# Side-chain changes in a minibinder against Peptidase E

A histidine on a loop of bacterial Peptidase E marks the site considered here. Aspartates precede it in the sequence, and the site continues across a strand to a largely hydrophobic patch along a helix.

Target sequence: MRVLLTSAGLETEEIKTCFVEMAGKDMSAVKALFIPTAAIDADAVEVLPKCMKDLLKCGILDQHIDVFDLHAGMEFEKLQQYDVVYLCGGSTRYLLERINATKFDQSLMAYINHNGLVLGVSAGSIIFANNLENNIGLIDTKLDVHCSSGERRGKLTVPLKNHIKLTNTSALVIRDLSDDIEIIGE

Starting 67-residue minibinder: LSKRQRRVESKTDLRKIKLYKQFFKDGDNASKADKKQVYKDWMKDKKGIDDKSKREMKKAKEIDANE

In silico complex, binder last:
């Protein structure tokens, strides 16, 4: 599986390089699904252009980025046409409410299990952890973002700690839930 | 979802793609003071699209229920 959970997105060359390597193809050929749904307040909305620039700076073409604001669900077959799903930050509660109400959780988990690439940012990362009761259920740990200090880089032991901390310059890389979970950056 | 409900979703998709892409374009080209106004106008337009989608979906579901 290819899941990259970040606190603030592609803030460093190390995280950006990891994302590009995980995509594993010419970035100009990458088709991306941009999900801004968590951004429901002024502060979160103001960050959306930076989120879009994260993808553009990696070489993904503007015409290959589709915006999907979870006003409805998306079937796995359509979701599978995307090389990456990018989930922006904002309100974790609202994002999970929309995901569950539209049954997008089912399509998203199928996408992950069929080796789809997911990039989460802030709220878009937390939905995969057990912070909220209605979470996606990918990892059985709390995930804190925007921490002043975080977990040491390197592979994590499974089962995970009850609590994982990310700084804005670190990320959680999930390649295999049983034995390939890693912190990159600091 | 019915065909009628899927059409509502498709129309909302197109409106959202257009809205967000225009927002990113306007934000890149605006001065600092103009960015506040761009943001304000965008939030109003987004709310308008969301409210319209809710109304259209409710109407579609009512028609489907009567068929």

The binder's first helix reaches from target His71 to the patch around target Leu48, Pro49 and Met52, while its second helix meets target Val45 and Asp69. All structures and outcomes here are computed predictions, untested by experiment. Each variant is made from, and compared with, the best design so far, called the current lead.

## p.Thr12Asn

Binder Thr12, in the first helix, rests against target His71. With asparagine there, the variant ranks worse and is set aside. It has no reliably modelled pose, so any explanation is tentative, but threonine's methyl group may suit the histidine ring better than a polar amide does.

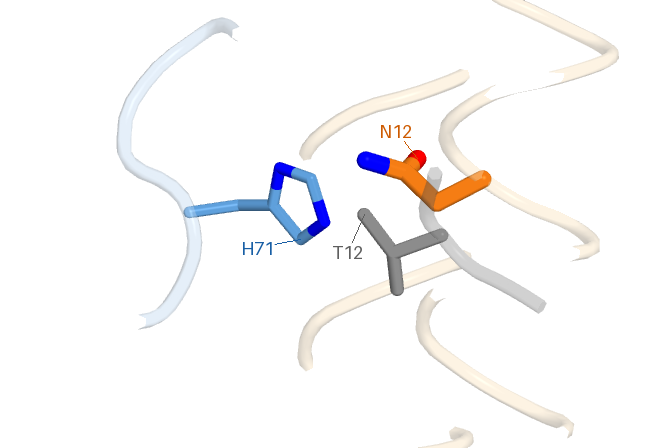
The p.Thr12Asn change beside target His71, with the old side chain gray, the new one orange and the target blue. Here and below, any dashes link polar atoms that lie close in one sampled model; only those that persist from model to model count as bonds in the text.

## p.Lys21Tyr/p.Trp42Lys

Binder Lys21 hydrogen-bonds to the backbone of target Asp62 and Ile65, and binder Trp42 covers target Val45. Changing them to tyrosine and lysine gives a variant far inferior by the score, so the starting design remains the current lead. The binder's placement becomes uncertain. Losing either the backbone bonds or the hydrophobic cover could be responsible.

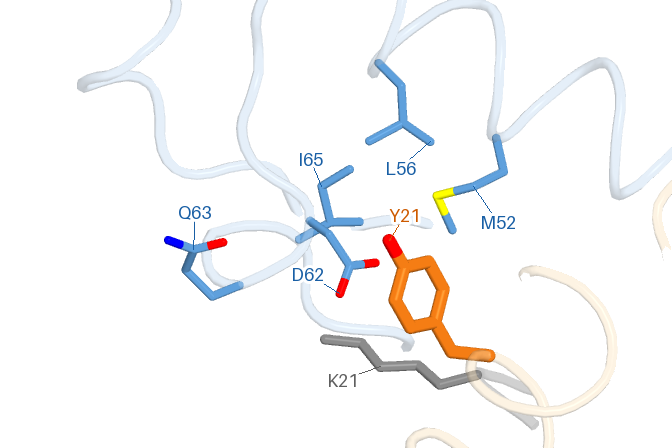
The p.Lys21Tyr change, overlaid on the earlier design's pose, near target Asp62, Gln63 and Ile65.

## p.Ile17His

Binder Ile17 only grazes Val67 on the target's strand. Histidine in its place is predicted to make the design bind far more tightly, and this variant becomes the current lead.

His17 lies against target Asp66 and Val67 and hydrogen-bonds to the Val67 backbone. Isoleucine's side chain cannot make that bond, which probably explains much of the gain. Nearby, binder Asp13 gains a bond to the backbone of target Asp69, although binder Lys46 loses its salt bridge to that residue.

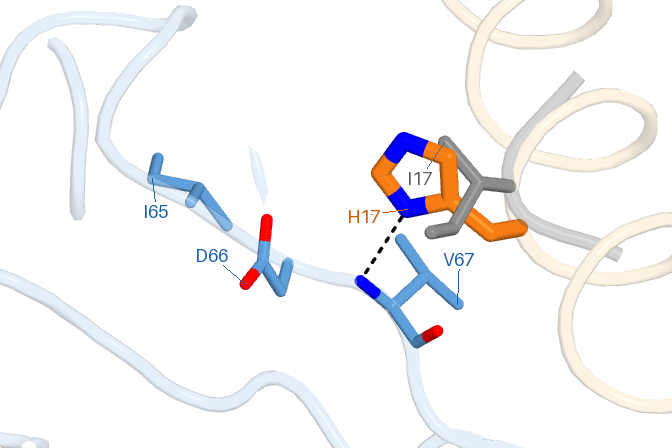
The p.Ile17His change beside target Ile65, Asp66 and Val67.

## p.Phe24Tyr

Binder Phe24 nestles among target Phe34, Leu48, Pro49 and Met52. Tyrosine adds a hydroxyl to the ring, and the variant ranks far worse and is dropped. Tyr24 still touches target Pro49 and Met52 but loses Phe34 and Leu48. Burying a hydroxyl without a partner is costly, and this hydrophobic patch probably offers neither a partner nor room.

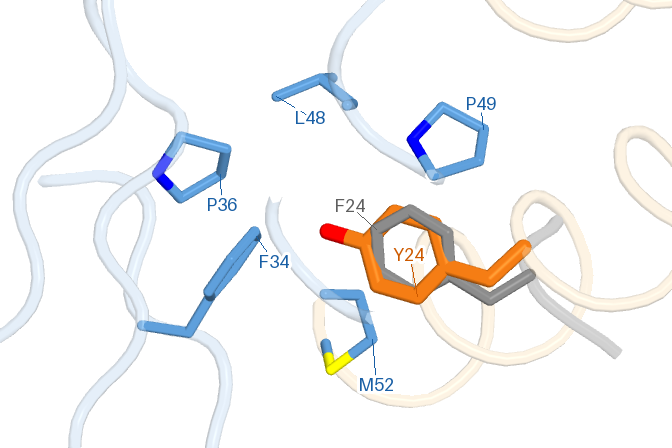
The p.Phe24Tyr change among target Phe34, Leu48, Pro49 and Met52.

## p.Lys16Val/p.Phe24Tyr

The same tyrosine at the hydrophobic patch is now paired with valine in place of binder Lys16, which forms a salt bridge with target Asp69 and a hydrogen bond with target His71. Predicted binding is far weaker, and neither change is kept.

Val16 touches target Asp69 but makes neither polar interaction. Tyr24 retains phenylalanine's neighbours this time, though contact need not mean a comfortable fit. Since tyrosine alone is so costly, valine's share is unclear.

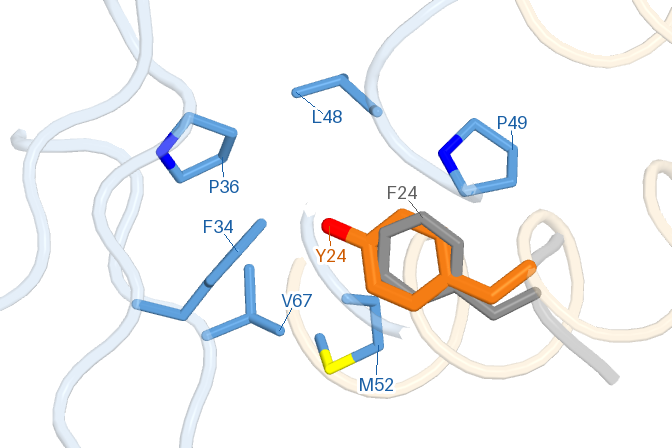
The p.Phe24Tyr change of this pair, with target Phe34, Leu48, Pro49 and Met52.

## p.Trp42Phe

In the second helix, binder Trp42 leans on target Val45 and is replaced by phenylalanine. The variant is superior by the score and takes over as the current lead. Phe42 keeps that contact, while binder Met43 now reaches target Val45 and binder Tyr39 meets target Glu46. The smaller ring may let its neighbours settle closer.

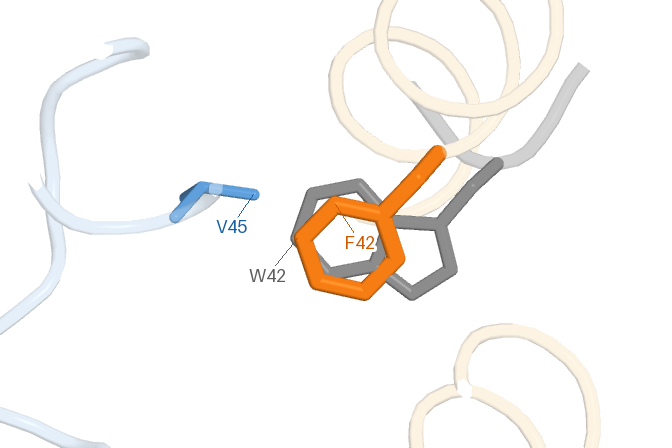
The p.Trp42Phe change next to target Val45.

## p.Lys16Asn

Binder Lys16, which pairs with target Asp69 and bonds to target His71, becomes asparagine. This ranks worse, so lysine stays. Asn16 preserves the Asp69 contact and the His71 hydrogen bond but cannot form a salt bridge. Positive charge seems useful at this particular position, since a restored bridge from binder Lys46 to Asp69 does not make up the loss.

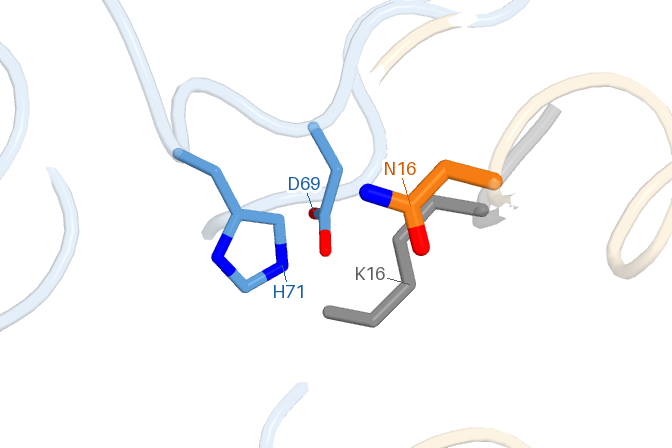
The p.Lys16Asn change with target Asp69 and His71.

## p.Asp13Arg

Binder Asp13 contacts target Phe68 and His71 and hydrogen-bonds to the backbone of target Asp69, His71 and Ala72. Reversing its charge with arginine leaves the ranking about level, and the current lead stands. Arg13 touches both rings and bonds to His71 through its own backbone. Aspartate's bonds to the loop thus appear replaceable.

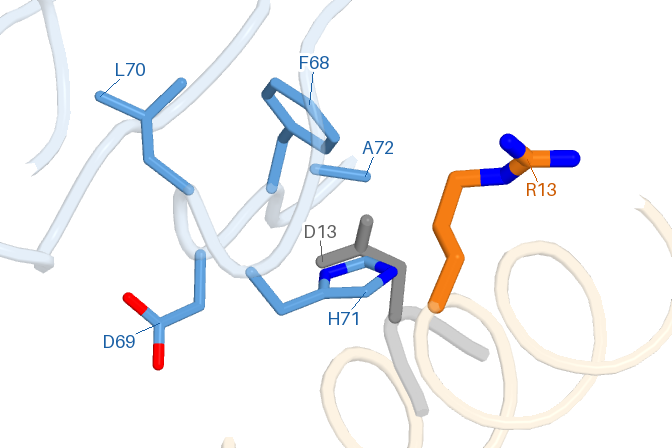
The p.Asp13Arg change along target residues Phe68 to Ala72.

## p.Phe23Pro

Proline replaces binder Phe23, whose ring covers target Val45 and Pro49. The variant is predicted to bind far more weakly and is discarded. Pro23 makes no lasting contact with the target. Proline also lacks the amide hydrogen that a helix needs, so it probably distorts the first helix as well as removing hydrophobic surface.

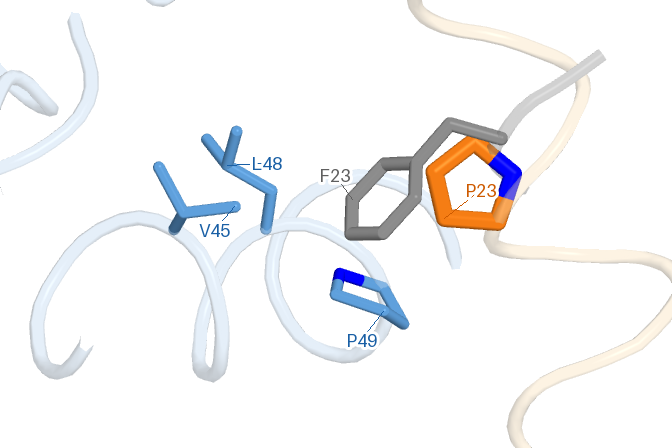
The p.Phe23Pro change near target Val45, Leu48 and Pro49.

## p.Lys46Leu

Binder Lys46, which only brushes target Ala39 in the current lead, becomes leucine. By the score the result is inferior, and lysine is retained. Leu46 scarcely reaches target Asp69, so its own contacts explain little. Binder Asp13 loses bonds to the backbone of target Asp69 and His71, suggesting an indirect effect.

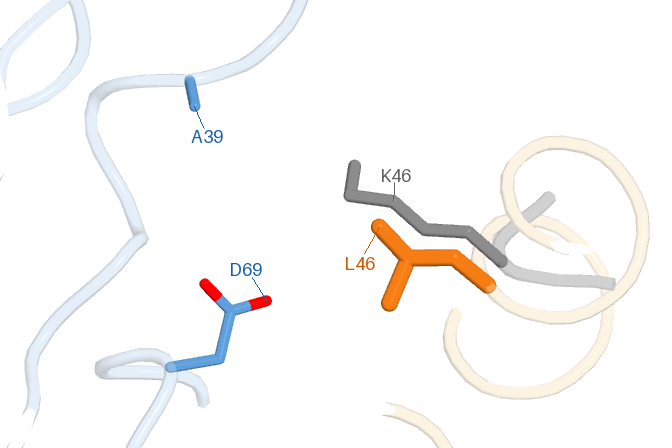
The p.Lys46Leu change with target Ala39 and Asp69.

## p.Glu9Asp

Binder Glu9 sits against target His71 and Ala72. Shortening it to aspartate makes no clear difference to the ranking, and the change is not carried forward. Asp9 keeps the same neighbours and charge, so side-chain length appears to matter little here.

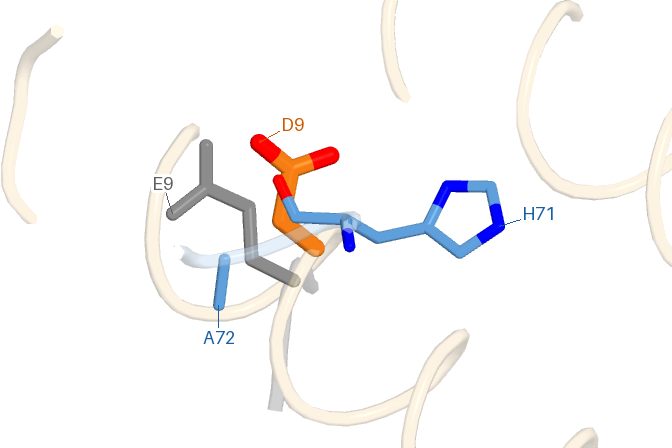
The p.Glu9Asp change beside target His71 and Ala72.

## p.Phe23Tyr

Binder Phe23, lying over target Val45 and Pro49, becomes tyrosine. Predicted binding is essentially unchanged, and phenylalanine stays. Tyr23 keeps both contacts and hydrogen-bonds to the Val45 backbone. Unlike the hydroxyl at binder position 24, this one finds a partner, which may just repay the cost of leaving water.

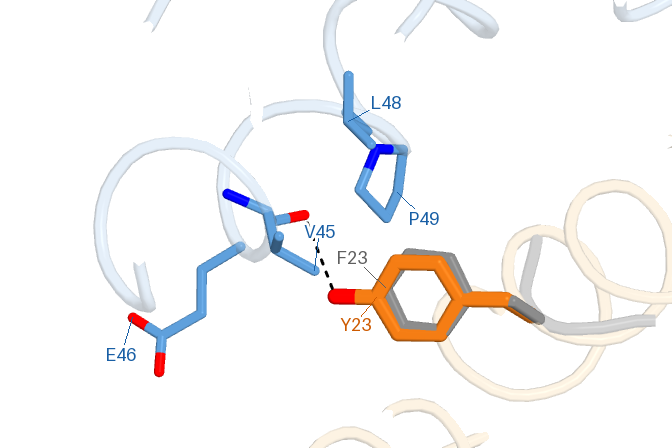
The p.Phe23Tyr change near target Val45, Glu46 and Pro49.

## p.Asp13His/p.Ser53Phe

Histidine replaces binder Asp13, which bonds to the target backbone around His71, and phenylalanine replaces binder Ser53, which has no stable target contact. The pair ranks better and becomes the current lead.

His13 touches target Phe68 and His71, bonds to target Asp66 and the Val67 backbone, and uses its own backbone to bond to His71. Binder Phe53 meets His71 from the second helix. Either the strand bonds or the extra aromatic cover could supply the gain, as neither change is tried alone.

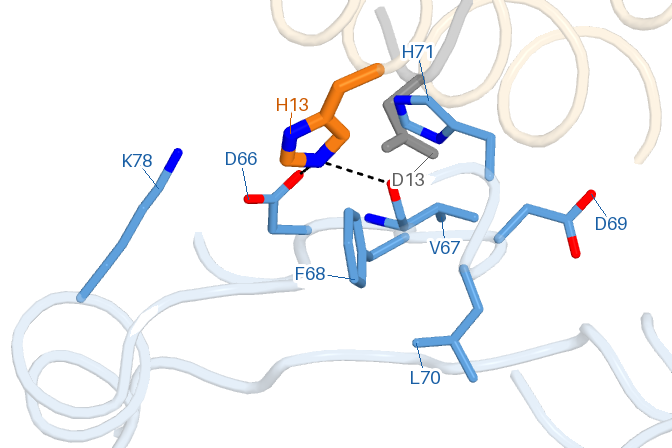
The p.Asp13His change with target Asp66, Val67, Phe68 and His71.

## p.Gly27Met/p.Tyr39Ile

Binder Gly27 makes no persistent contact, and binder Tyr39 touches target Glu46. With methionine and isoleucine in their places, the variant is predicted to bind more tightly, and both changes enter the current lead.

Met27 reaches target Pro49, while Ile39 fits against target Ala42, Val45 and Glu46. Binder Met43 also gains contact with target Asp41 and Ala42. Broader nonpolar coverage of the target helix is a plausible reason, though the credit cannot be divided.

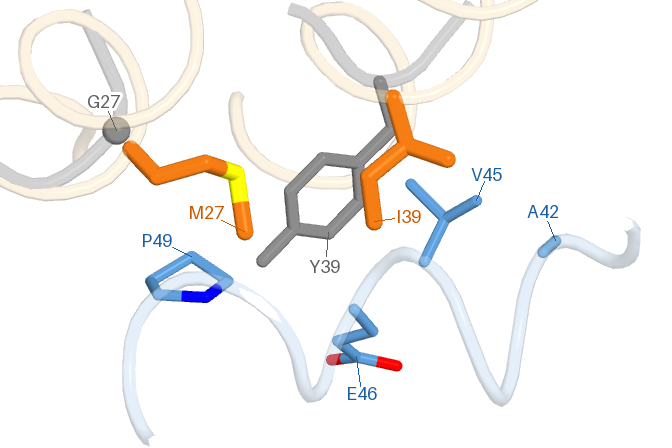
The p.Gly27Met/p.Tyr39Ile changes along target Ala42, Val45, Glu46 and Pro49.

## p.Tyr20Lys/p.Phe24Glu

Binder Tyr20 contacts target Pro36, Leu48, Val67 and Asp69, a helical turn from binder Phe24 in the hydrophobic patch. Lysine and glutamate at these positions rank far worse and are rejected. No dependable pose emerges. Charged groups are expensive to bury against nonpolar surface, so the pair probably disrupts the core of the interface.

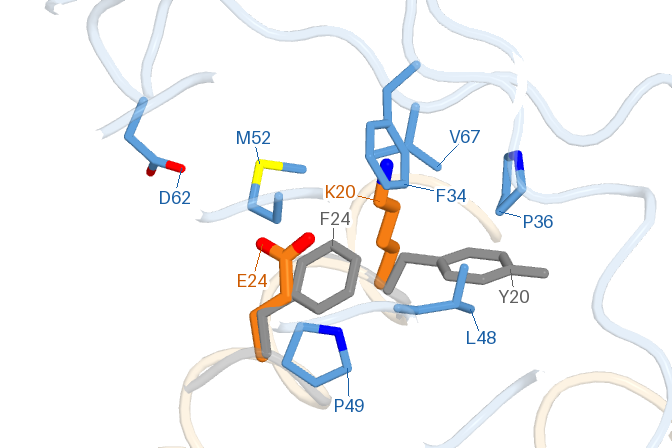
The p.Tyr20Lys/p.Phe24Glu changes, overlaid on the earlier design's pose, among target Phe34, Pro36, Leu48, Met52 and Val67.

## p.Glu9Leu/p.Phe24Ile

Leucine replaces binder Glu9, beside target His71 and Ala72, and isoleucine replaces binder Phe24 in the hydrophobic patch. The variant is comparable by the score, leaving the current lead in place.

Leu9 preserves the bond from its own backbone to His71, which requires no particular side chain. Ile24 loses target Phe34 but holds Leu48, Pro49 and Met52. Unless the changes offset each other, nonpolar character seems more important at position 24 than an aromatic ring.

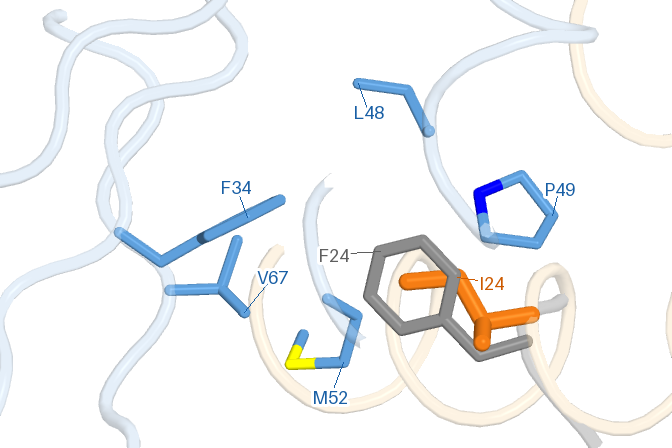
The p.Phe24Ile change among target Phe34, Leu48, Pro49 and Met52.

## p.His17Asp/p.Met43Leu

Binder His17 touches target Asp66 and bonds to the Val67 backbone, while binder Met43 spans target Asp41, Ala42 and Val45. Substituting aspartate and leucine gives a similar rank, so neither is adopted.

Leu43 retains only the Ala42 contact. Asp17 sits near the like charge of target Asp66 yet keeps the Val67 backbone bond. This supports the inference that the bond, more than the histidine ring, is what position 17 contributes.

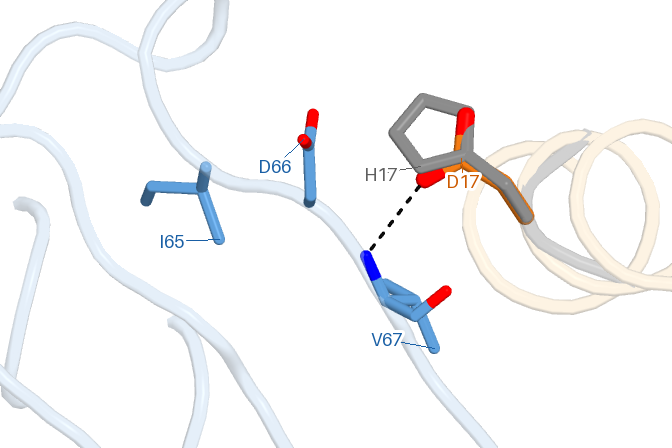
The p.His17Asp change beside target Ile65, Asp66 and Val67.

## p.Tyr20Phe/p.Asp28Ser

Binder Tyr20 lies among target Pro36, Leu48, Val67 and Asp69, and binder Asp28 forms a salt bridge with target Lys53. With phenylalanine and serine instead, predicted binding hardly moves and the current lead is kept. Phe20 has the same neighbours as tyrosine, whereas Ser28 loses steady contact. Both the hydroxyl and this salt bridge appear dispensable.

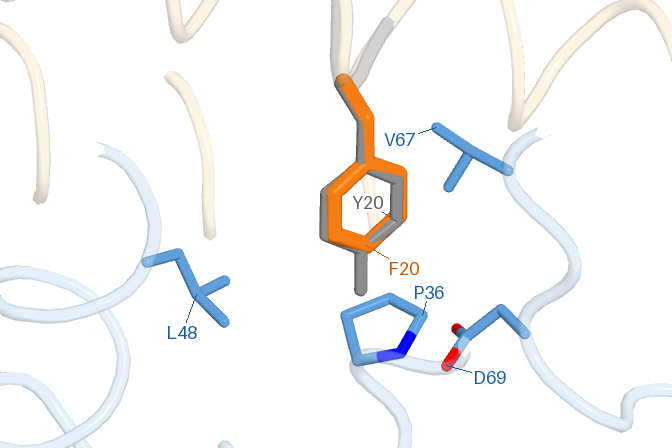
The p.Tyr20Phe change among target Pro36, Leu48, Val67 and Asp69.

## What Peptidase E wants from a binder

The best design overall carries p.Asp13His/p.Ile17His/p.Gly27Met/p.Tyr39Ile/p.Trp42Phe/p.Ser53Phe. It ranks far better than the start, and its interface is predicted with confidence.

Its sequence: LSKRQRRVESKTHLRKHKLYKQFFKDMDNASKADKKQVIKDFMKDKKGIDDKFKREMKKAKEIDANE

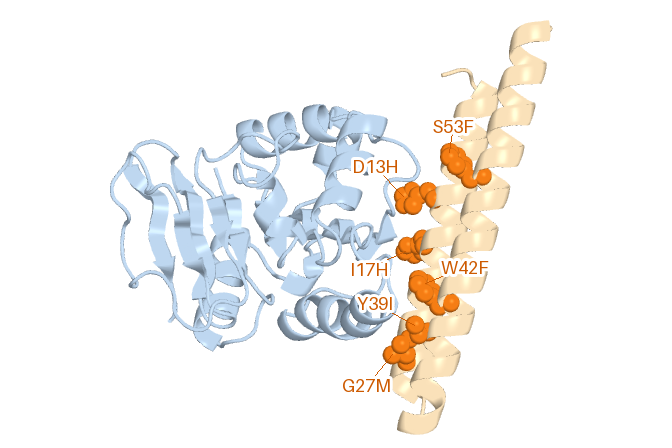
The whole complex, with the target pale blue, the binder pale orange and side chains that differ from the start as orange spheres.

The predictions favor a hydrophobic core on the binder's first helix: phenylalanine or tyrosine at positions 20 and 23, and a fully nonpolar side chain at 24. Beside that core, they favor a residue at 17 that can hydrogen-bond to the backbone of target Val67, lysine at 16 opposite target Asp69, and threonine at 12 against target His71.

Around these, phenylalanine is preferred to tryptophan at binder position 42. Binder His13 with Phe53, and Met27 with Ile39, are favored as pairs, covering the target's histidine loop and helix respectively. Binder positions 9 and 28 appear tolerant.

The predictions argue against proline at binder position 23, a hydroxyl at 24, and charges at 20 and 24 together. They also disfavor leucine in place of binder Lys46 and the combination p.Lys21Tyr/p.Trp42Lys.